# Shaping a minibinder against R.RsaI endonuclease

The starting design is a 63-residue minibinder, two helices joined by a loop, lying against a largely helical face of R.RsaI endonuclease. No experiment stands behind what follows: structures are computed, and each effect on binding comes from a calculated assessment of the interface.

Target sequence: MTTDKSKQDVLSWNVKRIATALKITPEEVRQYFTDGRRVSFVLERRLASEVLLGKITGDEGAGYDIVDKDGHKWEVRSITKDGIYFSPSYMVGSGRKFNEEGFLKKLKEVEGYIAADVESFPDVPFWMVPSMQVLRWWKSGKLGTITKVSRKTALKLLNP

Starting binder: QEELEEEAKERVEAFKEVMIEEYEEWESNSGGEFSEEDFEQFKRQVEELAEEIYPFLLERLKQ

Here is the predicted structure of the unmutated complex.
């Protein structure tokens, strides 16, 4: 079931256990883990298990990251200091090209995107953004030409 | 030198243990549908992160 409005919550991490194990400060853990790559595999599992009461897809070819308890599919994207993309992962990164048809097809296949502000680690706010809302942003020109938006713009869109 | 390398390895092993304990807590708290395949994948991802952390720790210890 798709909603027209983003829903916000926060996932908090107990960095003290990690800091103790590595014998570094909690601030050093925070700085090391603000790279979305380093947090994403944990973030996805916590979203699946604690928020959506579902599971992570084990199939890399599935084209989505989480299946919730009702069978609905979600993509997870990190908001980093460089911003966020609201498009399939194969269109993201150096040397990759945006494809509008593929982006729109993905919106029909998933319930939405979960945008997580990893820059706020260890207290990571996240928003569940329905596909219809992403589509509305796209049609109104709010996602630029390739669905990439800056962190400042993303946070403004997510907190209208 | 060798003492620093051994210290960094000990810290990495402790970190991996913490990550496994966190996974088990998530599974327990969720009423979990976590498969054995997912746990093996998670362990591989933790190992990959541990390989990135080791040189960071070693360089920090040399300072």
């Amino acid at each position: 079931m798709t909603t027209d409005k983003s829903k916000q919550d926060v996932l908090s991490w107990n960095v003290k256990r990690i800091a103790t194990a590595l014998k570094i400060t909690p601030e050093e853990v925070r700085q090391y883990f603000t790279d979305g790559r380093r947090v994403s595999f944990v973030l996805e599992r916590r979203l699946a298990s604690e928020v959506l009461l579902g599971k992570i897809t084990g199939d890399e070819g599935a084209g989505y990251d989480i299946v919730d308890k009702d069978g609905h599919k979600w993509e997870v994207r990190s908001i980093t200091k460089d911003g966020i993309y609201f498009s399939p992962s194969y269109m993201v990164g150096s040397g990759r090209k945006f494809n509008e048809e593929g982006f729109l097809k993905k919106l029909k296949e998933v319930e939405g995107y979960i945008a997580a502000d990893v820059e706020s680690f260890p207290d990571v706010p996240f928003w569940m953004v329905p596909s219809m809302q992403v589509l509305r942003w796209w049609k109104s020109g709010k996602l630029g030409t390739i669905t990439k938006v800056s962190r400042k713009t993303a946070l403004k869109l997510l907190n209208p | 030198q060798e003492e620093l390398e051994e210290e960094a390895k000990e810290r990495v092993e402790a970190f991996k243990e913490v990550m496994i304990e966190e996974y088990e807590e998530w599974e327990s708290n969720s009423g979990g549908e976590f498969s054995e395949e997912d746990f093996e994948q998670f362990k591989r991802q933790v190992e990959e992160l541990a390989e990135e952390i080791y040189p960071f720790l070693l360089e920090r210890l040399k300072q």

Binder helix 1 runs past target Arg17, Leu22 and Lys23, with binder Trp26 resting on target Val42 and Arg46. Helix 2 covers target Tyr32, Phe33 and Phe41 and forms salt bridges with target Glu28, Arg38 and Arg45. Each variant is built on and compared with the reference, the best design so far.

## Helix 2 and the binder's tips

Problem. Binder Gln45 hydrogen-bonds to target Arg45 and lies on Phe41, binder Phe56 meets target Tyr32, and binder Arg60 pairs with target Glu28. What follows from Gln45 to Gly, Phe56 to Tyr and Arg60 to Lys?

Solution. The set is predicted to be tolerated, leaving the reference unchanged. Gly45 gives up most contact, but Tyr56 and Lys60 take over their predecessors' roles, probably because ring and charge are preserved.

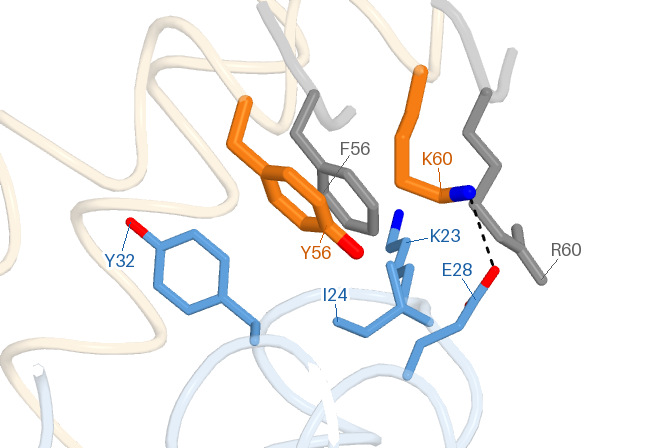
Binder Arg60 to Lys and Phe56 to Tyr near target Ile24, Glu28 and Tyr32, with old side chains gray, new ones orange and target residues blue. Each close-up shows one of several predicted models, with close polar atoms joined by dashes; the discussion ignores those that don't recur across predictions.

Problem. Binder Phe42 rests against target Phe41 and Arg45, and binder Arg60 against target Ile24 and Glu28. How do Phe42 to Tyr and Arg60 to Lys fare?

Solution. The prediction is essentially level, and neither is kept. Both conservative replacements retain their partners.

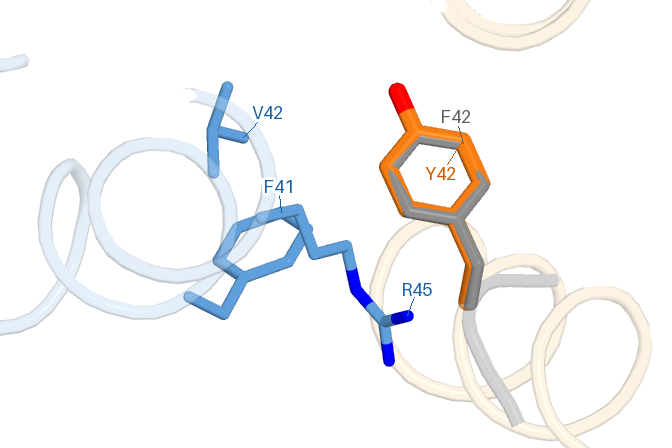
Binder Phe42 to Tyr beside target Phe41, Val42 and Arg45.

Problem. Binder Gln1 has no lasting contact with the target. What does Gln1 to Ser do?

Solution. It is predicted to improve binding and enters the reference. Ser1 also stays clear of the target. Binder Phe34 and Ile53 shift their packing, but the contacts offer no clear explanation.

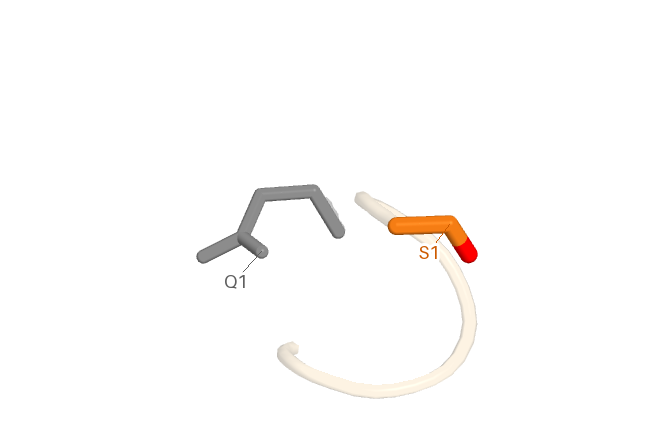
Binder Gln1 to Ser, with no target residue near enough to show.

Problem. Binder Glu7, early in helix 1, forms a salt bridge with target Lys23. What about Glu7 to Trp?

Solution. It is predicted to be very damaging. Trp7 lies against the lysine without balancing its charge, and binder Arg11 loses a hydrogen bond to the backbone of target Leu22. The acid may help Arg11 sit close to the positive Lys23.

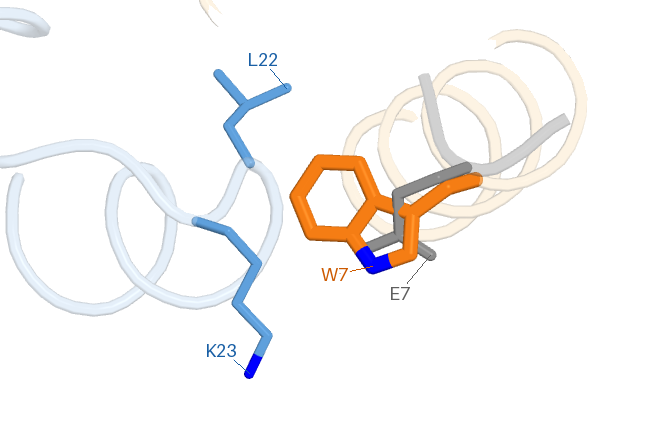
Binder Glu7 to Trp beside target Leu22 and Lys23.

## The loop and its flanking helices

Problem. Binder Ser30 touches target Ser49, while binder Gly32 in the loop has no steady partner. What comes of Ser30 to Ala with Gly32 to Lys?

Solution. The pair is predicted to be harmless but is not adopted. Lys32 reaches target Ser49 and hydrogen-bonds to the Gly54 backbone, while Ala30 only grazes the surface. Gains and losses may cancel.

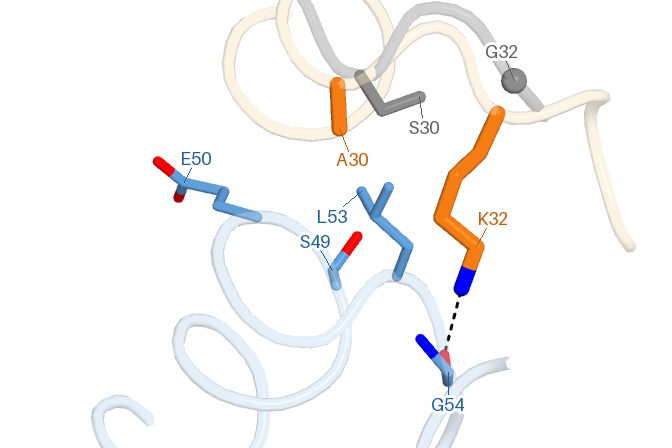
Binder Ser30 to Ala and Gly32 to Lys near target Ser49, Leu53 and Gly54, with the old binder overlaid on the new pose.

Problem. In helix 2, binder Glu52 pairs with target Arg38, and binder Leu57 contacts target Leu22. How do Glu52 to Leu and Leu57 to Ala fare?

Solution. The variant comes out far behind in the prediction, with no reliable placement on the target. Removing a charge pair while shrinking a hydrophobic side chain may cost too much, though their shares are unknown.

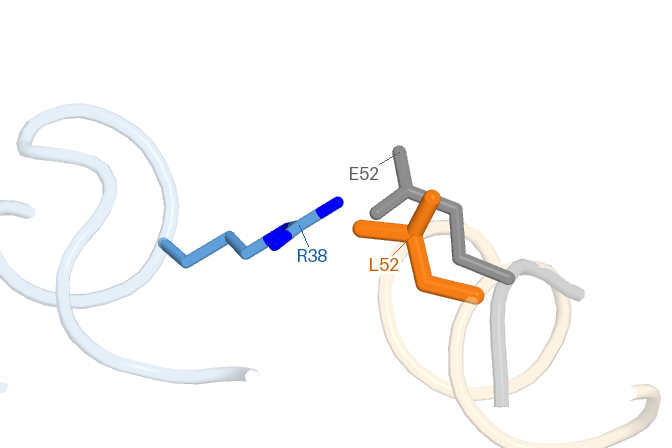
Binder Glu52 to Leu near target Arg38, with the variant overlaid on the earlier pose.

Problem. Binder Gly32 lacks a partner, and binder Arg60 bridges to target Glu28. What follows from Gly32 to Arg with Arg60 to Lys?

Solution. This is predicted to be advantageous, and both edits join the reference. Arg32 lays its long side chain on target Leu53, while Lys60 keeps the salt bridge and touches target Ile24. The added loop contact is a plausible cause, but neither edit is tested alone.

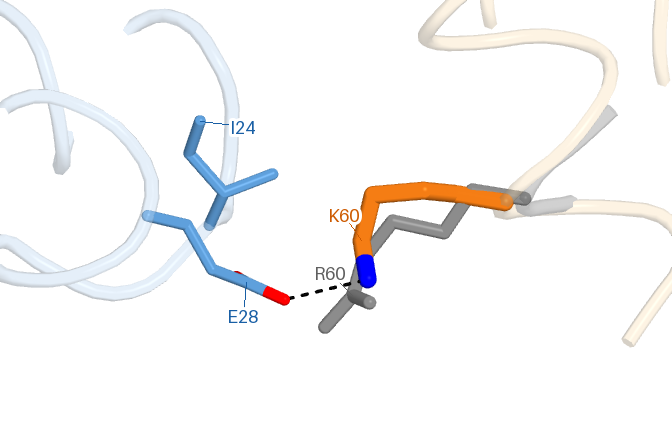
Binder Arg60 to Lys beside target Ile24 and Glu28, with the old binder overlaid on the new pose.

Problem. Binder Glu22 pairs with target Arg17, binder Phe34 touches target Ser49, and binder Gln41 hydrogen-bonds to target Arg45. What about Glu22 to Gln, Phe34 to Tyr and Gln41 to Ala?

Solution. Together they are predicted to impair binding. Gln22 and Ala41 barely reach the target, and Tyr34 has no steady contact. Loosening three sites at once probably accounts for the loss.

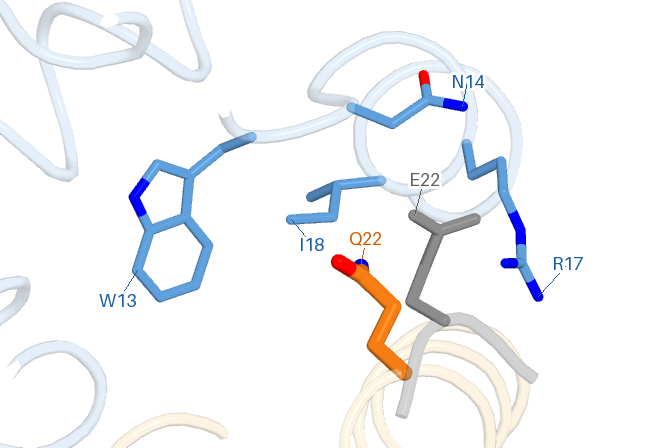
Binder Glu22 to Gln near target Trp13, Asn14, Arg17 and Ile18.

## Helix 2 along the target's arginines

Problem. Binder Glu48 has no steady partner, while binder Glu52 bridges to target Arg38 and bonds through its backbone to Tyr32. What do Glu48 to Met and Glu52 to Leu do?

Solution. The pair is predicted to be harmful. Met48 reaches target Phe41 and Leu52 keeps the backbone bond, but the salt bridge goes. Perhaps the new packing cannot offset losing two acids near an arginine.

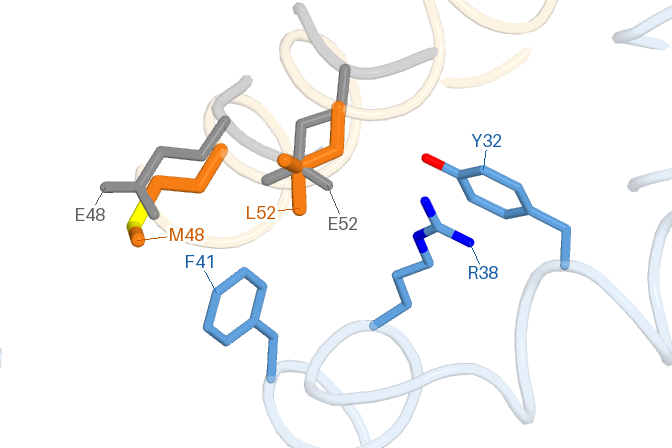
Binder Glu52 to Leu and Glu48 to Met near target Tyr32, Arg38 and Phe41.

Problem. Binder Asp38 forms a salt bridge with target Arg45 and a hydrogen bond to Ser49. How does Asp38 to Gln fare?

Solution. It comes out behind in the prediction. Gln38 lies on target Ser49 and bonds to the Gly54 backbone, while binder Gln41 loses its bond to target Arg45. In this setting, the new contacts apparently fail to replace those with the arginine.

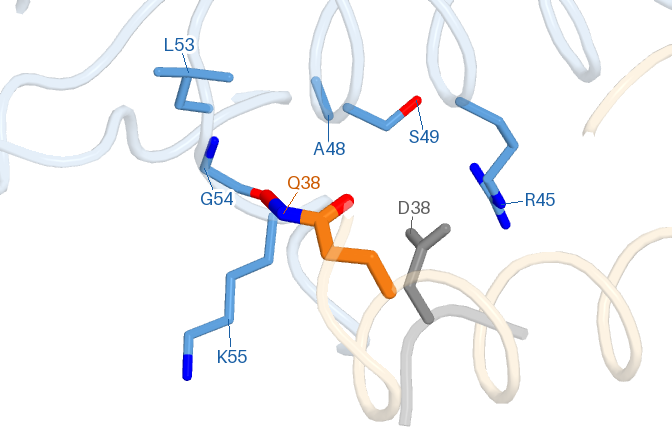
Binder Asp38 to Gln near target Arg45, Ser49 and Gly54.

Problem. Binder Gln45 packs against and hydrogen-bonds to target Phe41 and Arg45, and binder Glu52 pairs with target Arg38. What about Gln45 to Gly with Glu52 to Leu?

Solution. These edits are predicted to be tolerated, and the reference stands. Gly45 makes little contact, Leu52 reaches target Phe41, and binder Tyr23 gains a bond to target Ser49. The Arg38 salt bridge thus seems dispensable in some settings.

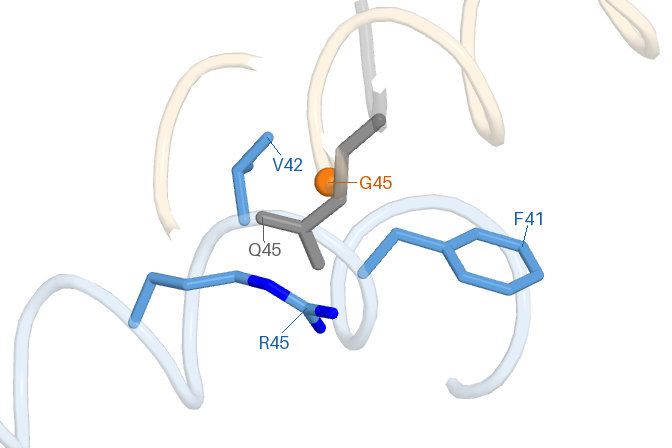
Binder Gln45 to Gly beside target Phe41, Val42 and Arg45.

## Contacts on both helices

Problem. Binder Val18 touches target Arg17, and binder Trp26 spans target Trp13, Val42, Arg46 and Glu50. What follows from Val18 to Ile with Trp26 to Phe?

Solution. They are predicted to impair binding severely, and no trustworthy pose emerges. The smaller ring may underfill the tryptophan's broad site, although crowding by Ile18 could also contribute.

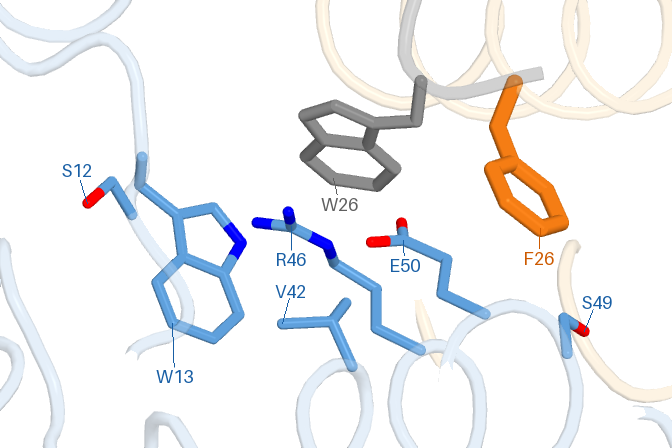
Binder Trp26 to Phe among target Trp13, Val42, Arg46 and Glu50.

Problem. Binder Arg11 hydrogen-bonds to the backbone of target Leu22 and Lys23, close to the lysine's like charge. Binder Phe42 lies on target Arg45. How do Arg11 to Glu and Phe42 to Lys fare?

Solution. The prediction puts this variant far behind, with its placement uncertain. Glutamate cannot donate hydrogen bonds to backbone carbonyls, and Lys42 would bring positive charge toward an arginine. Either could be responsible.

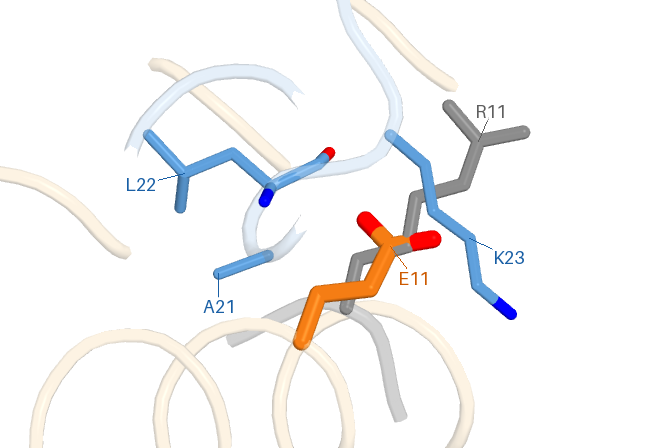
Binder Arg11 to Glu near target Ala21, Leu22 and Lys23.

Problem. Binder Gln45 hydrogen-bonds to target Arg45 and the Phe41 backbone. What does Gln45 to Lys do?

Solution. It is predicted to be damaging. Lys45 still touches target Phe41 but makes neither bond. Since variants with glycine here hold level, positive charge beside target Arg45 is a likelier cause than the missing bonds alone.

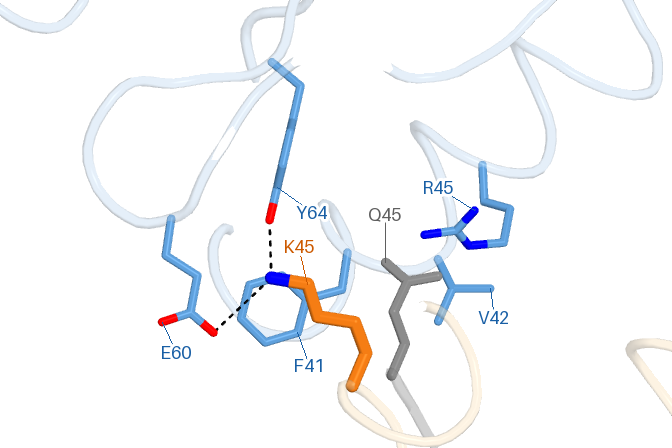
Binder Gln45 to Lys beside target Phe41, Val42 and Arg45.

Problem. Binder Glu22 pairs with target Arg17, and binder Lys60 with target Glu28. What about Glu22 to Ile with Lys60 to Tyr?

Solution. This is predicted to be very harmful. Ile22 only brushes target Arg17, while Tyr60 meets target Ile24 and hydrogen-bonds to Glu28. Losing both charge pairs probably outweighs these contacts, even with binder Glu25 now bridging to Arg17.

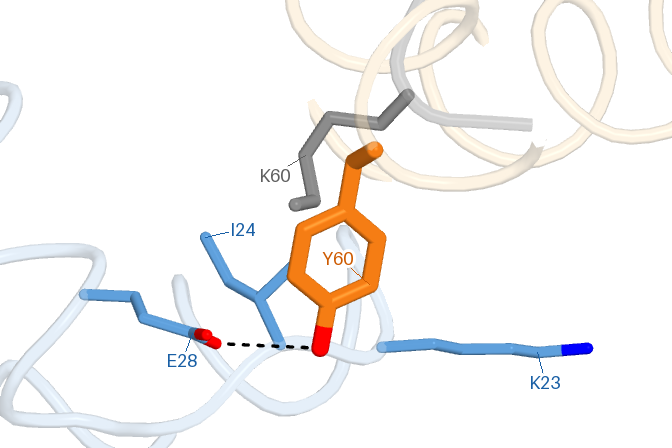
Binder Lys60 to Tyr near target Lys23, Ile24 and Glu28.

Problem. Binder Arg32 rests on target Leu53, and binder Leu57 on target Leu22. What comes of Arg32 to Met with Leu57 to Met?

Solution. The pair comes out behind in the prediction. Met32 shifts to target Gly54, Met57 adds target Ile24, and binder Arg11 loses its bond to the target Lys23 backbone. The contacts do not single out a cause.

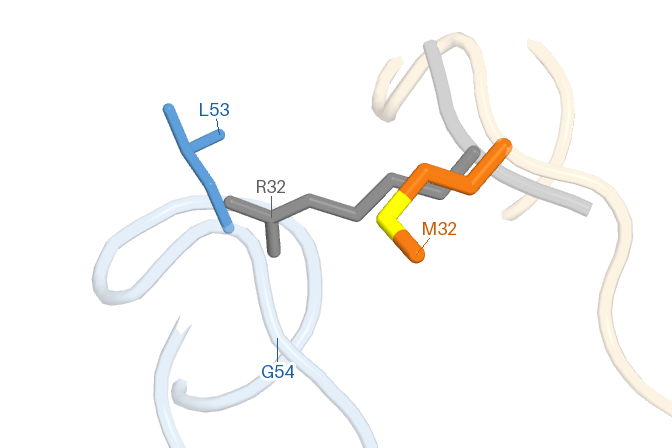
Binder Arg32 to Met near target Leu53 and Gly54, with the old binder overlaid on the new pose.

## The body of helix 2

Problem. Binder Gln41 and Gln45 both hydrogen-bond to target Arg45, and binder Glu52 pairs with target Arg38. How do Gln41 to Met, Gln45 to Asn and Glu52 to Lys fare?

Solution. They are predicted to impair binding. Met41 and Asn45 retain some packing but no hydrogen bonds, and Lys52 reverses the charge near target Arg38. Both arginines probably find a less suitable surface.

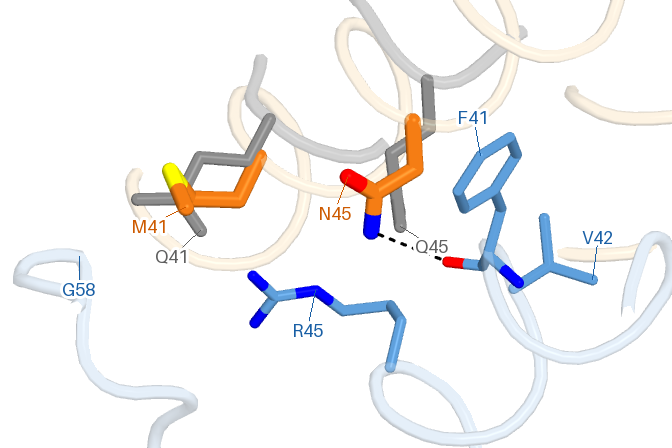
Binder Gln45 to Asn and Gln41 to Met near target Phe41, Val42 and Arg45.

Problem. Binder Asp38 engages target Arg45 and Ser49, while binder Leu49 sits against target Phe33 and Arg38. What about Asp38 to Thr with Leu49 to Lys?

Solution. The combination is predicted to be harmful. Thr38 makes only glancing contact. Lys49 bonds to the target Arg38 backbone and touches Phe41 but leaves Phe33, and its charge likely suits this hydrophobic, arginine-flanked patch poorly.

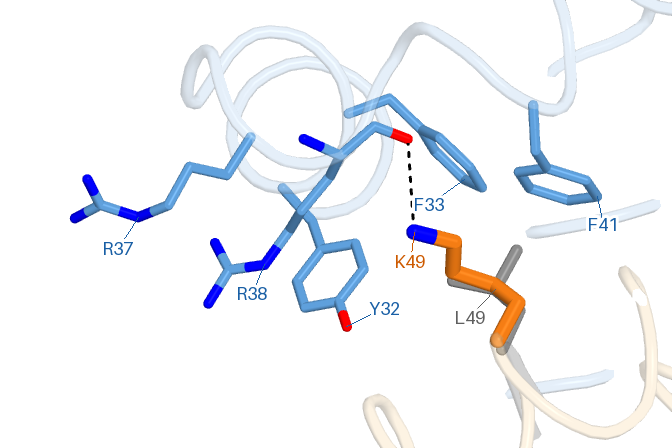
Binder Leu49 to Lys among target Tyr32, Phe33, Arg38 and Phe41.

Problem. Binder Asp38, Phe42 and Gln45 all contact target Arg45, through a salt bridge, packing and a hydrogen bond respectively. What follows from Asp38 to Gln, Phe42 to Tyr and Gln45 to Gly?

Solution. The trio is predicted to be helpful and becomes the reference. Gln38 bonds to the target Gly54 backbone, Tyr42 spreads over target Val42, Arg45 and Arg46, and Gly45 scarcely touches anything. Binder Met19 also gains target Trp13 and Val42. None of these edits was part of an earlier improvement, so they may cooperate, perhaps with glycine making room for the helix to settle.

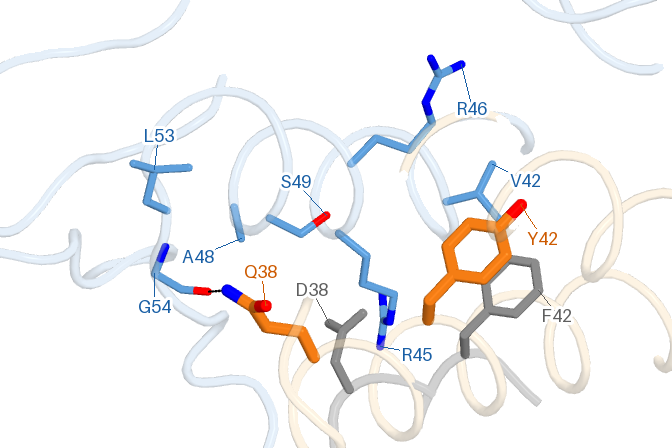
Binder Asp38 to Gln and Phe42 to Tyr near target Val42, Arg45, Arg46, Ser49 and Gly54.

## The whole interface

This reference is the best design overall, far ahead of the start in the prediction and confidently placed. It carries Gln1 to Ser, Gly32 to Arg, Asp38 to Gln, Phe42 to Tyr, Gln45 to Gly and Arg60 to Lys.

Final binder: SEELEEEAKERVEAFKEVMIEEYEEWESNSGREFSEEQFEQYKRGVEELAEEIYPFLLEKLKQ

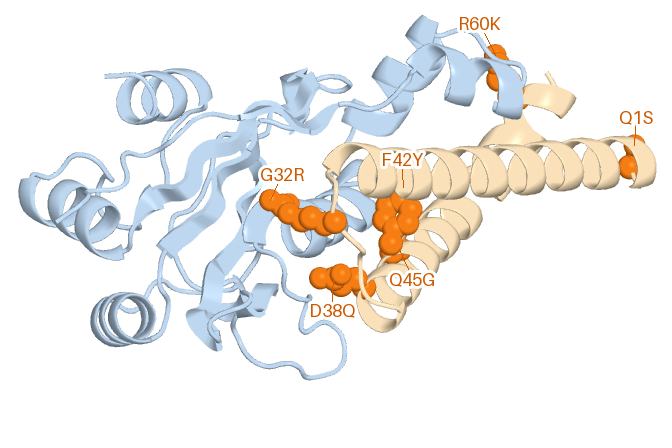
The final complex, with the target pale blue, the binder pale orange and side chains that differ from the start as orange spheres.

The predictions favor a hydrophobic centre, with binder Phe15, Met19, Leu49, Ile53 and Leu57 covering target Ile18, Leu22, Tyr32 and Phe33, and large rings at binder positions 26 and 42 beside target Val42 and Arg46. Most evidence for individual positions comes from grouped edits and is tentative.

Around that centre, they favor binder Glu7 facing target Lys23, Arg11 bonding to the neighbouring target backbone, acids near target Arg17 and a positive residue at position 60 facing target Glu28. An acid at binder position 52 suits target Arg38 but is not always needed. Binder Arg32 against target Leu53 is favored alongside Lys60, and Gln38 only in company with Tyr42 and Gly45.

They disfavor lysines near target Arg38 and Arg45, shrinking binder Trp26 or Leu57, and trading the salt bridges at binder positions 7 and 60 for aromatic bulk.